# Designing a minibinder for a thioredoxin-like ferredoxin

The target is a thioredoxin-like [2Fe-2S] ferredoxin from Eubacteriales.

Target sequence: MKVSICIGSACHLKGSRDVIRILQELVASHGLEGKVNLTGAFCSGNCRKGVCVTIDDQPEIYSVKPETAQAFFEEQVLTRV

Starting binder: SGFSIEIPIYGTTIYIDPNDDGTLRYRIFYDGVLKAEVILPAGVDDENELIDKMIDIAIKIHDFIKENYEKYKNNPEELVQPIADEIKRVAQ

Folding the sequences together gives this model.
Amino acid sequence: MKVSICIGSACHLKGSRDVIRILQELVASHGLEGKVNLTGAFCSGNCRKGVCVTIDDQPEIYSVKPETAQAFFEEQVLTRV
Amino acid sequence: SGFSIEIPIYGTTIYIDPNDDGTLRYRIFYDGVLKAEVILPAGVDDENELIDKMIDIAIKIHDFIKENYEKYKNNPEELVQPIADEIKRVAQ
């Protein structure tokens, strides 16, 4: 499973580094390093409410903030492993 | 664990991957074919500093390609060498 986190300038200012760090820790603490691959990517999406995050080739774009990253992981990542 | 970066832009894709030996590997693909590879010391040991450096380099490479694409739009594969050169310049 590939989780792509937007690192473009607009998403960078909205905390992409913090989102990446939080998701990385959650992957490690759940023993998922071999199953969940975190990838920085540049998206063309409008990141008005947070950091744009996508899963694999699915078209849905999630808006994730540092304070909501754990809920995103539980609801969208853990449910797919 | 492996945080990586993928920069698909104008028919090129650049991958940035950390190696276990403390280096960063930059792969430049054009039209799905590997055209160049650069391996340089990451220069940092801390994982958070490494992620920050990888993001900073990726933004610089992405901006470089955007700034230079127009010169190469009729021969976009020719961007491969300028991209490799820019990686070496910004990732030192």
């Amino acid at each position: 499973m590939k989780v792509s986190i937007c690192i473009g300038s607009a998403c960078h200012l909205k905390g992409s580094r913090d989102v990446i760090r939080i998701l990385q820790e959650l992957v490690a603490s759940h023993g998922l390093e071999g199953k969940v691959n975190l990838t920085g990517a540049f998206c063309s999406g409008n990141c008005r409410k947070g950091v744009c995050v996508t899963i694999d080739d699915q078209p849905e774009i999630y808006s994730v903030k540092p304070e909501t990253a754990q809920a995103f992981f539980e609801e969208q990542v853990l449910t797919r492993v | 664990s492996g945080f990586s970066i993928e920069i698909p832009i104008y028919g090129t894709t650049i991958y940035i991957d950390p190696n276990d030996d403390g280096t960063l590997r930059y792969r430049i693909f054009y039209d799905g074919v590997l055209k160049a590879e650069v391996i340089l010391p990451a220069g940092v040991d801390d994982e958070n500093e490494l992620i920050d450096k990888m993001i900073d380099i990726a933004i610089k490479i992405h901006d470089f390609i955007k700034e230079n694409y127009e010169k190469y739009k009729n021969n976009p594969e020719e961007l491969v060498q300028p991209i490799a050169d820019e990686i070496k310049r910004v990732a030192q």

Every structure and outcome here is computed, and none is measured.

## The binder's opening loop and first strand

Problem: Binder Phe3, in the opening loop, packs against target Ile20, Leu38, Thr39 and Gly40, while Asp52, in the first helix, forms a salt bridge with target Arg17. Does F3H/D52N improve on the starting affinity?

Solution: No, predicted affinity is far poorer. His3 only grazes the target, Asn52 loses the salt bridge, and binder Ser4 loses its backbone hydrogen bond to target Leu38. Weaker packing and lost charge probably both contribute.

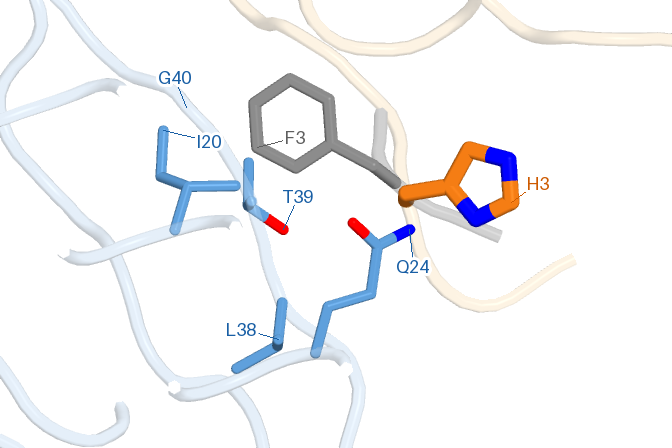
F3H near target Ile20 and Leu38, with the old side chain gray, the new one orange and target residues blue. Here and below, any dashes link polar atoms that lie close in one sampled model; only those that persist from model to model count as bonds in the text.

Problem: In the first strand, binder Ile5 touches target Ile7 and Gly40, and Glu6 pairs with target Lys2. With Phe3 also replaced, does F3I/I5L/E6K affect binding at all?

Solution: Yes, predicted binding weakens. Leu5 keeps both contacts, but Ile3 misses target Gly40 and Lys6 loses the salt bridge. Lysine facing lysine is plausibly unfavorable.

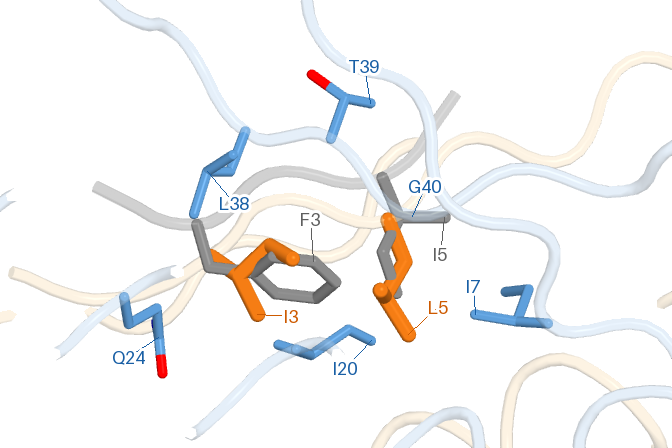
F3I/I5L beside target Ile7, Ile20 and Leu38.

Problem: Binder Ile7 rests on target Phe42. Does F3L/E6D/I7L, which also alters the Phe3 packing and Glu6 salt bridge, compromise binding?

Solution: Yes, in the model it does. Asp6 and Leu7 keep their partners, but Leu3 misses target Gly40, and binder Ala58 leaves target Phe42. Shape seems to matter even when chemistry is conserved.

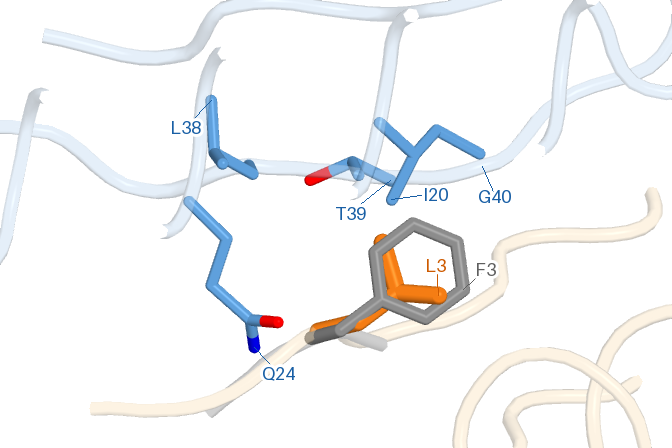
F3L beside target Ile20, Leu38 and Thr39.

Problem: Binder Ala58, in the first helix, touches target Phe42, and Phe3 covers the patch around target Leu38. Is F3H/A58L a good idea?

Solution: A bad one: predicted binding drops sharply, and no reliable bound arrangement emerges. Histidine may be too polar for that patch, or leucine too bulky for its spot.

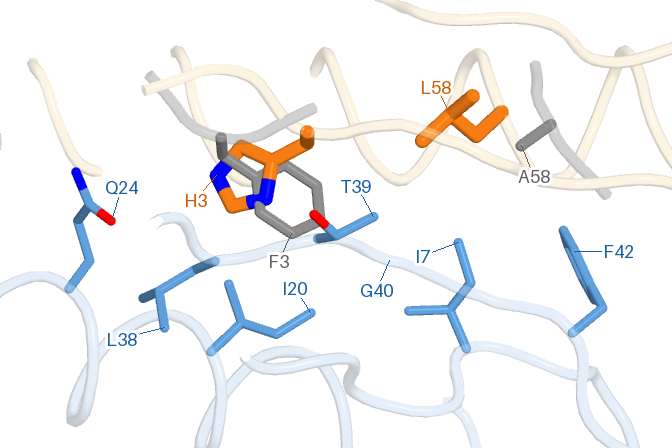
F3H/A58L with target Ile20, Leu38 and Phe42.

## Position 59 and the edges of the interface

Problem: Binder Gly2 grazes target Leu38, Ile5 touches target Ile7 and Gly40, and Ile59, in the first helix, meets target Phe42. Would G2N/I5V/I59R grip more firmly?

Solution: Yes, the predicted grip is firmer, and this becomes the best design so far. Arg59 packs against target His12 and Phe42 and hydrogen-bonds to His12 and the Ile7 backbone. Asn2 bonds to the target's Glu33 backbone, while Val5 keeps only target Ile7. Arginine's long stem and polar tip look well suited, though all three changes share the credit.

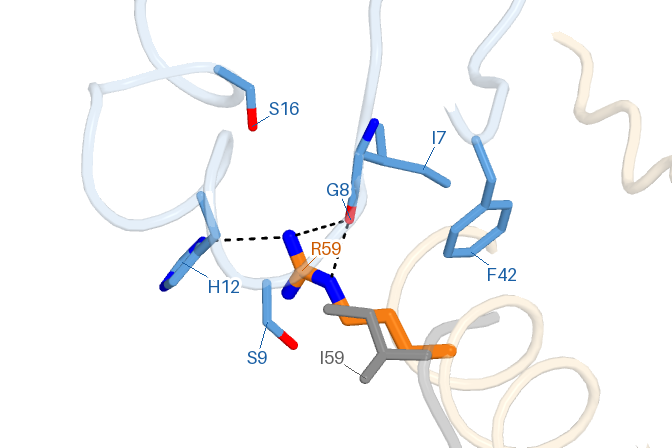
I59R among target Ile7, His12 and Phe42.

Problem: Binder Glu47, in the first helix, hydrogen-bonds to target Gln24, Asp52 pairs with target Arg17, and Phe3 fills its patch. Which way does affinity move with F3E/E47D/D52L?

Solution: Steeply downward, by prediction, and the binder cannot be placed with confidence. A charge on a hydrophobic patch and a leucine unable to form a salt bridge are likely culprits.

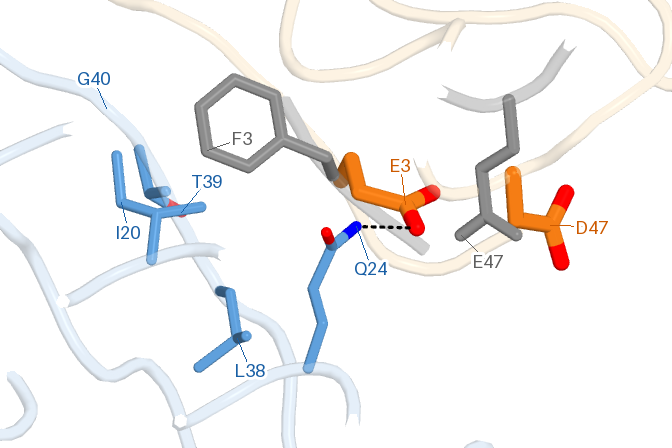
F3E/E47D with target Ile20, Gln24 and Leu38.

Problem: Binder Asn2 bonds to target Glu33, Val5 touches target Ile7, and Arg59 holds target Ile7, His12 and Phe42. Does N2P/V5I/R59F offer better affinity than the best design so far?

Solution: No, computed affinity is poorer. Ile5 regains target Gly40, and Phe59 packs against target Gly8, Leu13 and Phe42. Neither Pro2 nor Phe59 can donate a hydrogen bond, which may outweigh that packing.

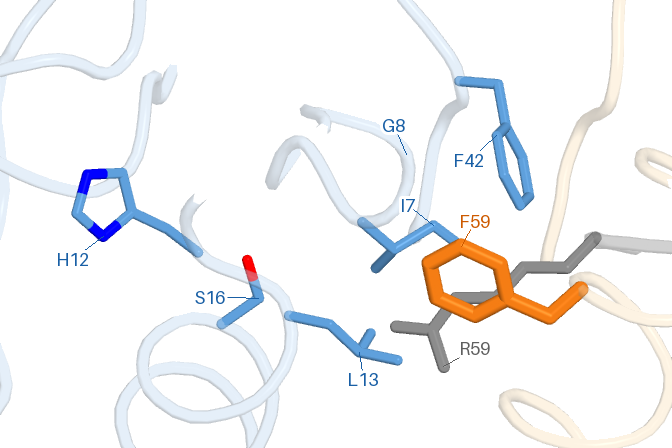
R59F near target Gly8, Leu13 and Phe42.

Problem: Binder Val5 and Arg59 both contact target Ile7. Does V5L/R59Y make any difference?

Solution: Yes, it weakens predicted binding. Leu5 shifts to target Gly40. Tyr59 keeps the bond to the target's Ile7 backbone but loses His12, suggesting that this one bond cannot replace arginine's full set.

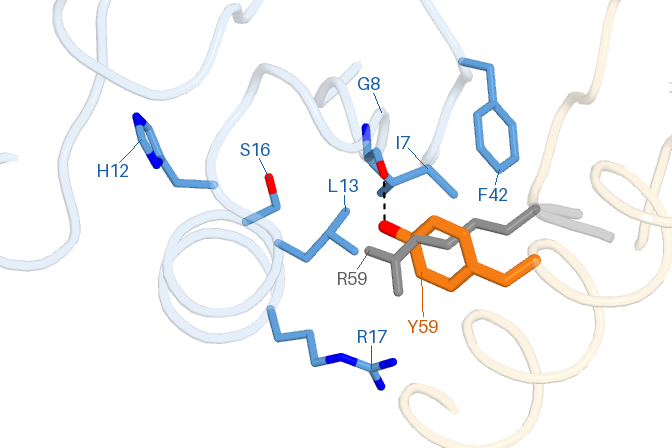
R59Y near target Ile7, His12 and Phe42.

Problem: Binder Ser1 brushes target Gln24, Phe3 lies against target Ile20 and Leu38, and Ala58 meets target Phe42. Does binding suffer with S1Y/F3L/A58V?

Solution: Yes, severely in the prediction, which finds no dependable docking. Without contacts to inspect, the cause stays open.

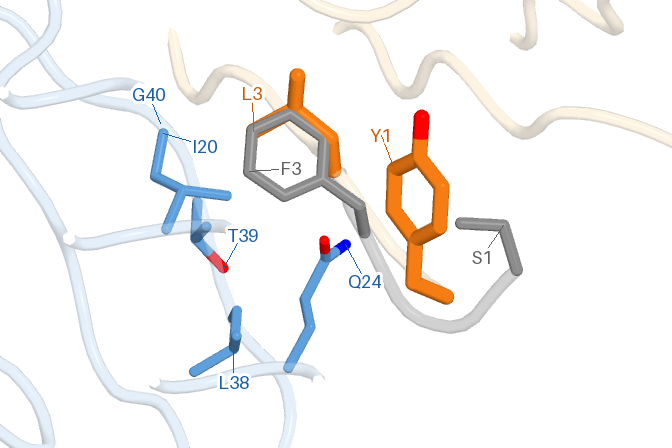
F3L/S1Y with target Ile20, Gln24 and Leu38.

Problem: Binder Glu6 pairs with target Lys2, and Arg59 bonds to target Ile7 and His12. Is E6Q/R59L good or bad for binding?

Solution: Bad; expected binding drops. Gln6 keeps its backbone bond to target Gly40 but no salt bridge, and Leu59 touches only target Phe42. The lost polar contacts probably explain it.

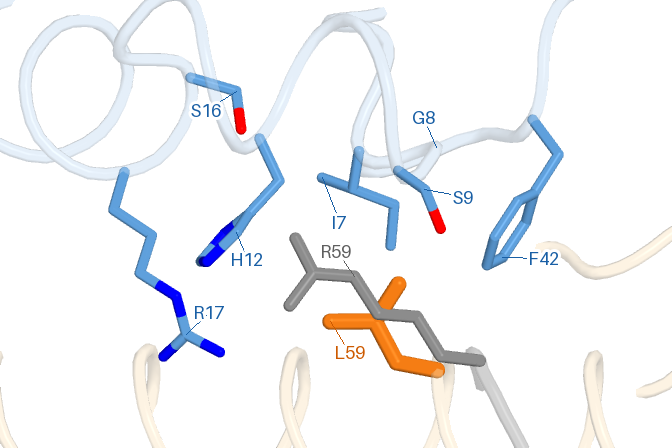
R59L near target Ile7, His12 and Phe42.

Problem: Binder Ser4 hydrogen-bonds to target Thr39 and the Leu38 and Gly40 backbones, while Ala58 touches target Phe42. Would S4N/A58M hold on more tightly?

Solution: No, the modelled hold is looser. Asn4 keeps all those bonds and adds packing on target Thr39, but Met58 scarcely reaches target Phe42. Position 58 may favor a small side chain.

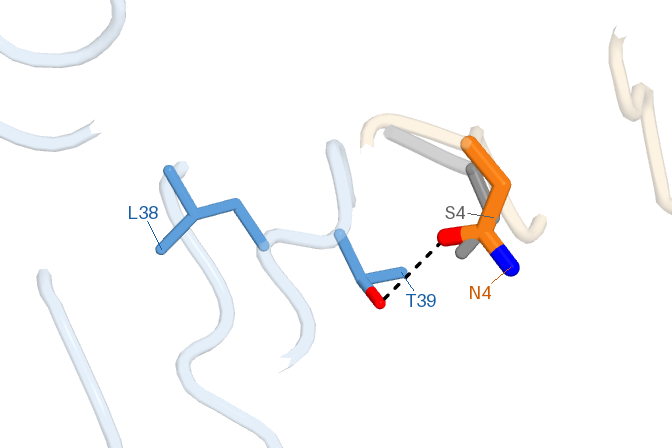
S4N beside target Leu38 and Thr39.

## The binder's helices and strand

Problem: Binder Glu47 bonds to target Gln24, and Ile55, in the same helix, packs against target Ile7. Where does E47N/I55R send affinity?

Solution: Nowhere much; predicted affinity stays put, and the changes are not kept. Asn47 retains its bond. Arg55 packs against target Ile7 and His12 and bonds to the Ile7 backbone, but binder Asn2, Ser4 and Asn48 each lose a hydrogen bond, perhaps cancelling the gain.

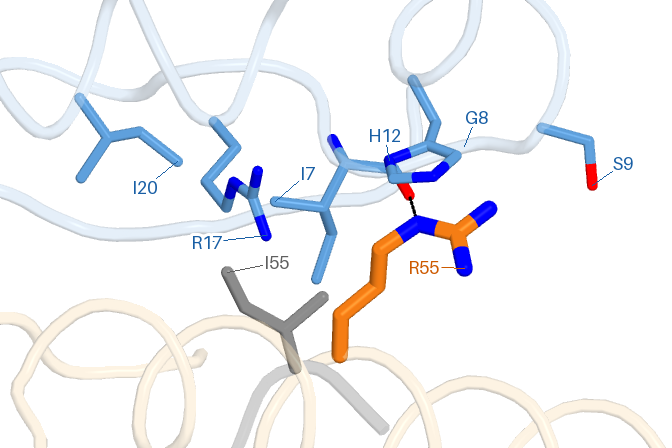
I55R near target Ile7 and His12.

Problem: Binder Pro8, in the first strand, and Leu79, in the second helix, make no steady target contact. Does P8N/L79F give better affinity?

Solution: Yes, predicted affinity improves, and this becomes the best design so far. Neither new residue steadily touches the target, so contacts do not explain it. The pair may help the binder's own fold.

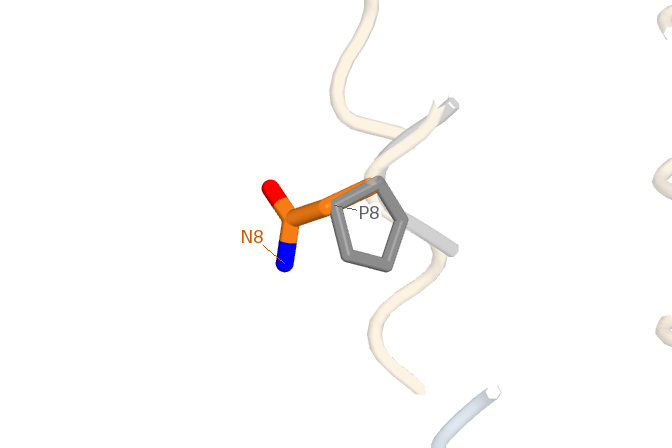
P8N, with no target residue close enough to draw.

Problem: Binder Ser1 skims target Gln24 and Glu33, Ile55 meets target Ile7, and His62, in the first helix, meets target Phe42. Does S1Y/I55Q/H62M matter for binding?

Solution: Yes, computed binding weakens greatly. Tyr1 finds no steady partner, while Gln55 and Met62 keep theirs. Binder Asn48 and Ile51 both lose target Arg17, though that hardly explains so large a drop.

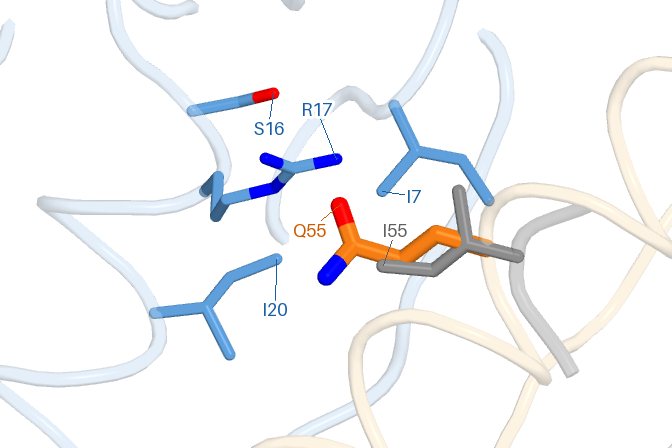
I55Q near target Ile7, Arg17 and Ile20.

Problem: Binder Glu6 pairs with target Lys2 but lies near the like-charged target Asp57. Glu47 bonds to target Gln24, which Ser1 brushes. Does S1F/E6D/E47Y compromise binding?

Solution: Yes, predicted binding suffers. Asp6 keeps the salt bridge and Phe1 still only skims the surface, but Tyr47 makes no steady contact. Losing target Gln24, along with two contacts to target Arg17, may be the cost.

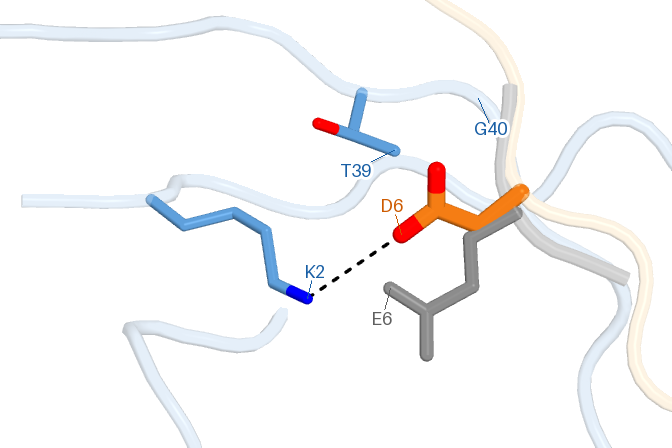
E6D beside target Lys2, Thr39 and Gly40.

Problem: Binder Ser1 lies lightly against target Gln24 and Glu33, and Ile55 against target Ile7. Is S1D/I55F a good idea?

Solution: No, modelled binding falls sharply. Phe55 adds target Arg17 and Ile20, yet binder Ser4 loses its bond to target Leu38 and Glu47 its bond to target Gln24. The ring may displace the binder, and Asp1, now against target Glu33, may be repelled.

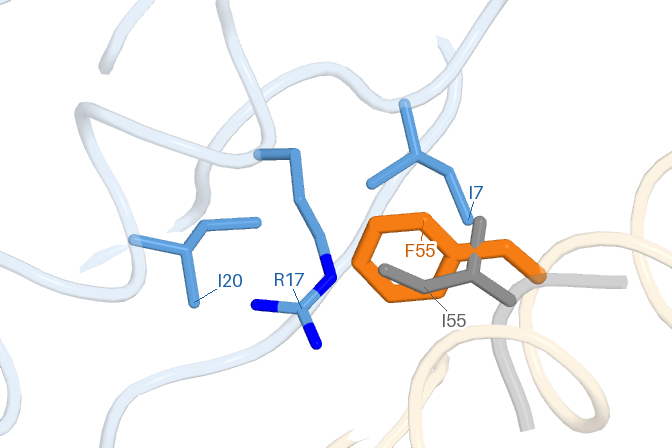
I55F among target Ile7, Arg17 and Ile20.

Problem: Binder Glu6 engages target Lys2, Ile55 target Ile7, and Arg59 target Ile7, His12 and Phe42. Would E6V/I55L/R59L hold more firmly?

Solution: No, less firmly, by prediction. Val6 packs against target Thr39 and Ala41, and Leu55 adds target Arg17 and Ile20. That apparently cannot repay the lost salt bridge and Arg59's hydrogen bonds.

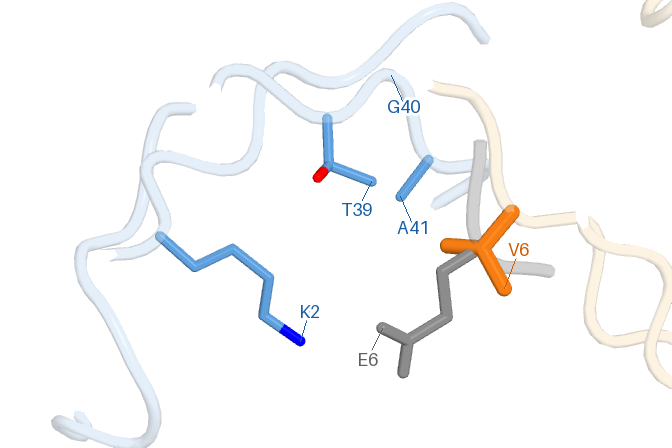
E6V beside target Lys2, Thr39 and Ala41.

Problem: Binder Phe3 spans target Ile20, Leu38, Thr39 and Gly40, and Asp52 pairs with target Arg17. Which direction does affinity take with F3I/D52E?

Solution: Downward, as computed. Glu52 keeps the salt bridge, but binder Asn48 and Ile51 lose target Arg17. Ile3 reaches only target Ile20 and Leu38, so phenylalanine's breadth is probably missed.

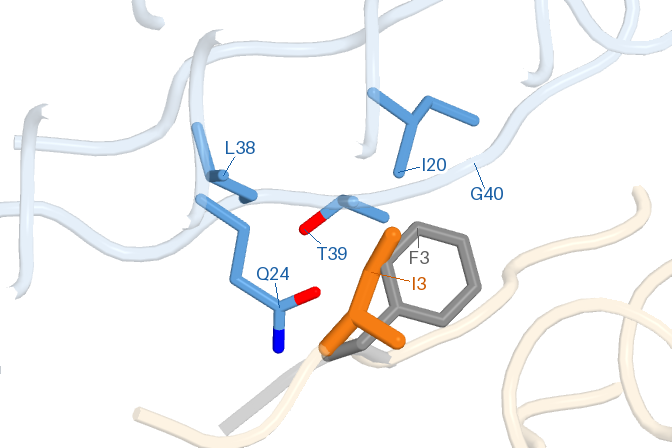
F3I beside target Ile20 and Leu38.

## The whole interface

The best design overall carries G2N/I5V/P8N/I59R/L79F. Its predicted binding is far better than at the start, and its interface is confidently modelled.

Final binder: SNFSVEINIYGTTIYIDPNDDGTLRYRIFYDGVLKAEVILPAGVDDENELIDKMIDIARKIHDFIKENYEKYKNNPEEFVQPIADEIKRVAQ

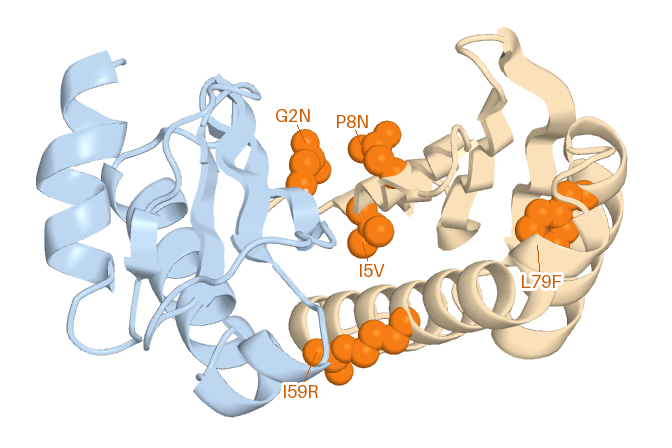
The final complex, with the target pale blue, the binder pale orange and side chains that differ from the start as orange spheres.

What does this target want? The predictions favor a binder strand whose Ser4 and Glu6 backbones pair with target Leu38 and Gly40, with a broad aromatic ring at position 3 covering target Ile20 and Leu38. They favor acids at binder positions 6 and 52, facing target Lys2 and Arg17, and a hydrogen-bonding side chain at 47 for target Gln24. Binder Ile7, a small Ala58 and His62 gather around target Phe42, while Arg59 also bonds to target His12 and the Ile7 backbone. At binder position 55, isoleucine suits target Ile7, and arginine appears tolerated. Away from the interface, the Asn8 and Phe79 pair is favored too.

Because changes came in groups, the warnings are inferences. The predictions argue against smaller or polar residues at binder position 3, hydrophobic or aromatic replacements for Arg59, bulk at 58, aromatic or acidic residues at 1, and trading salt bridges for extra packing.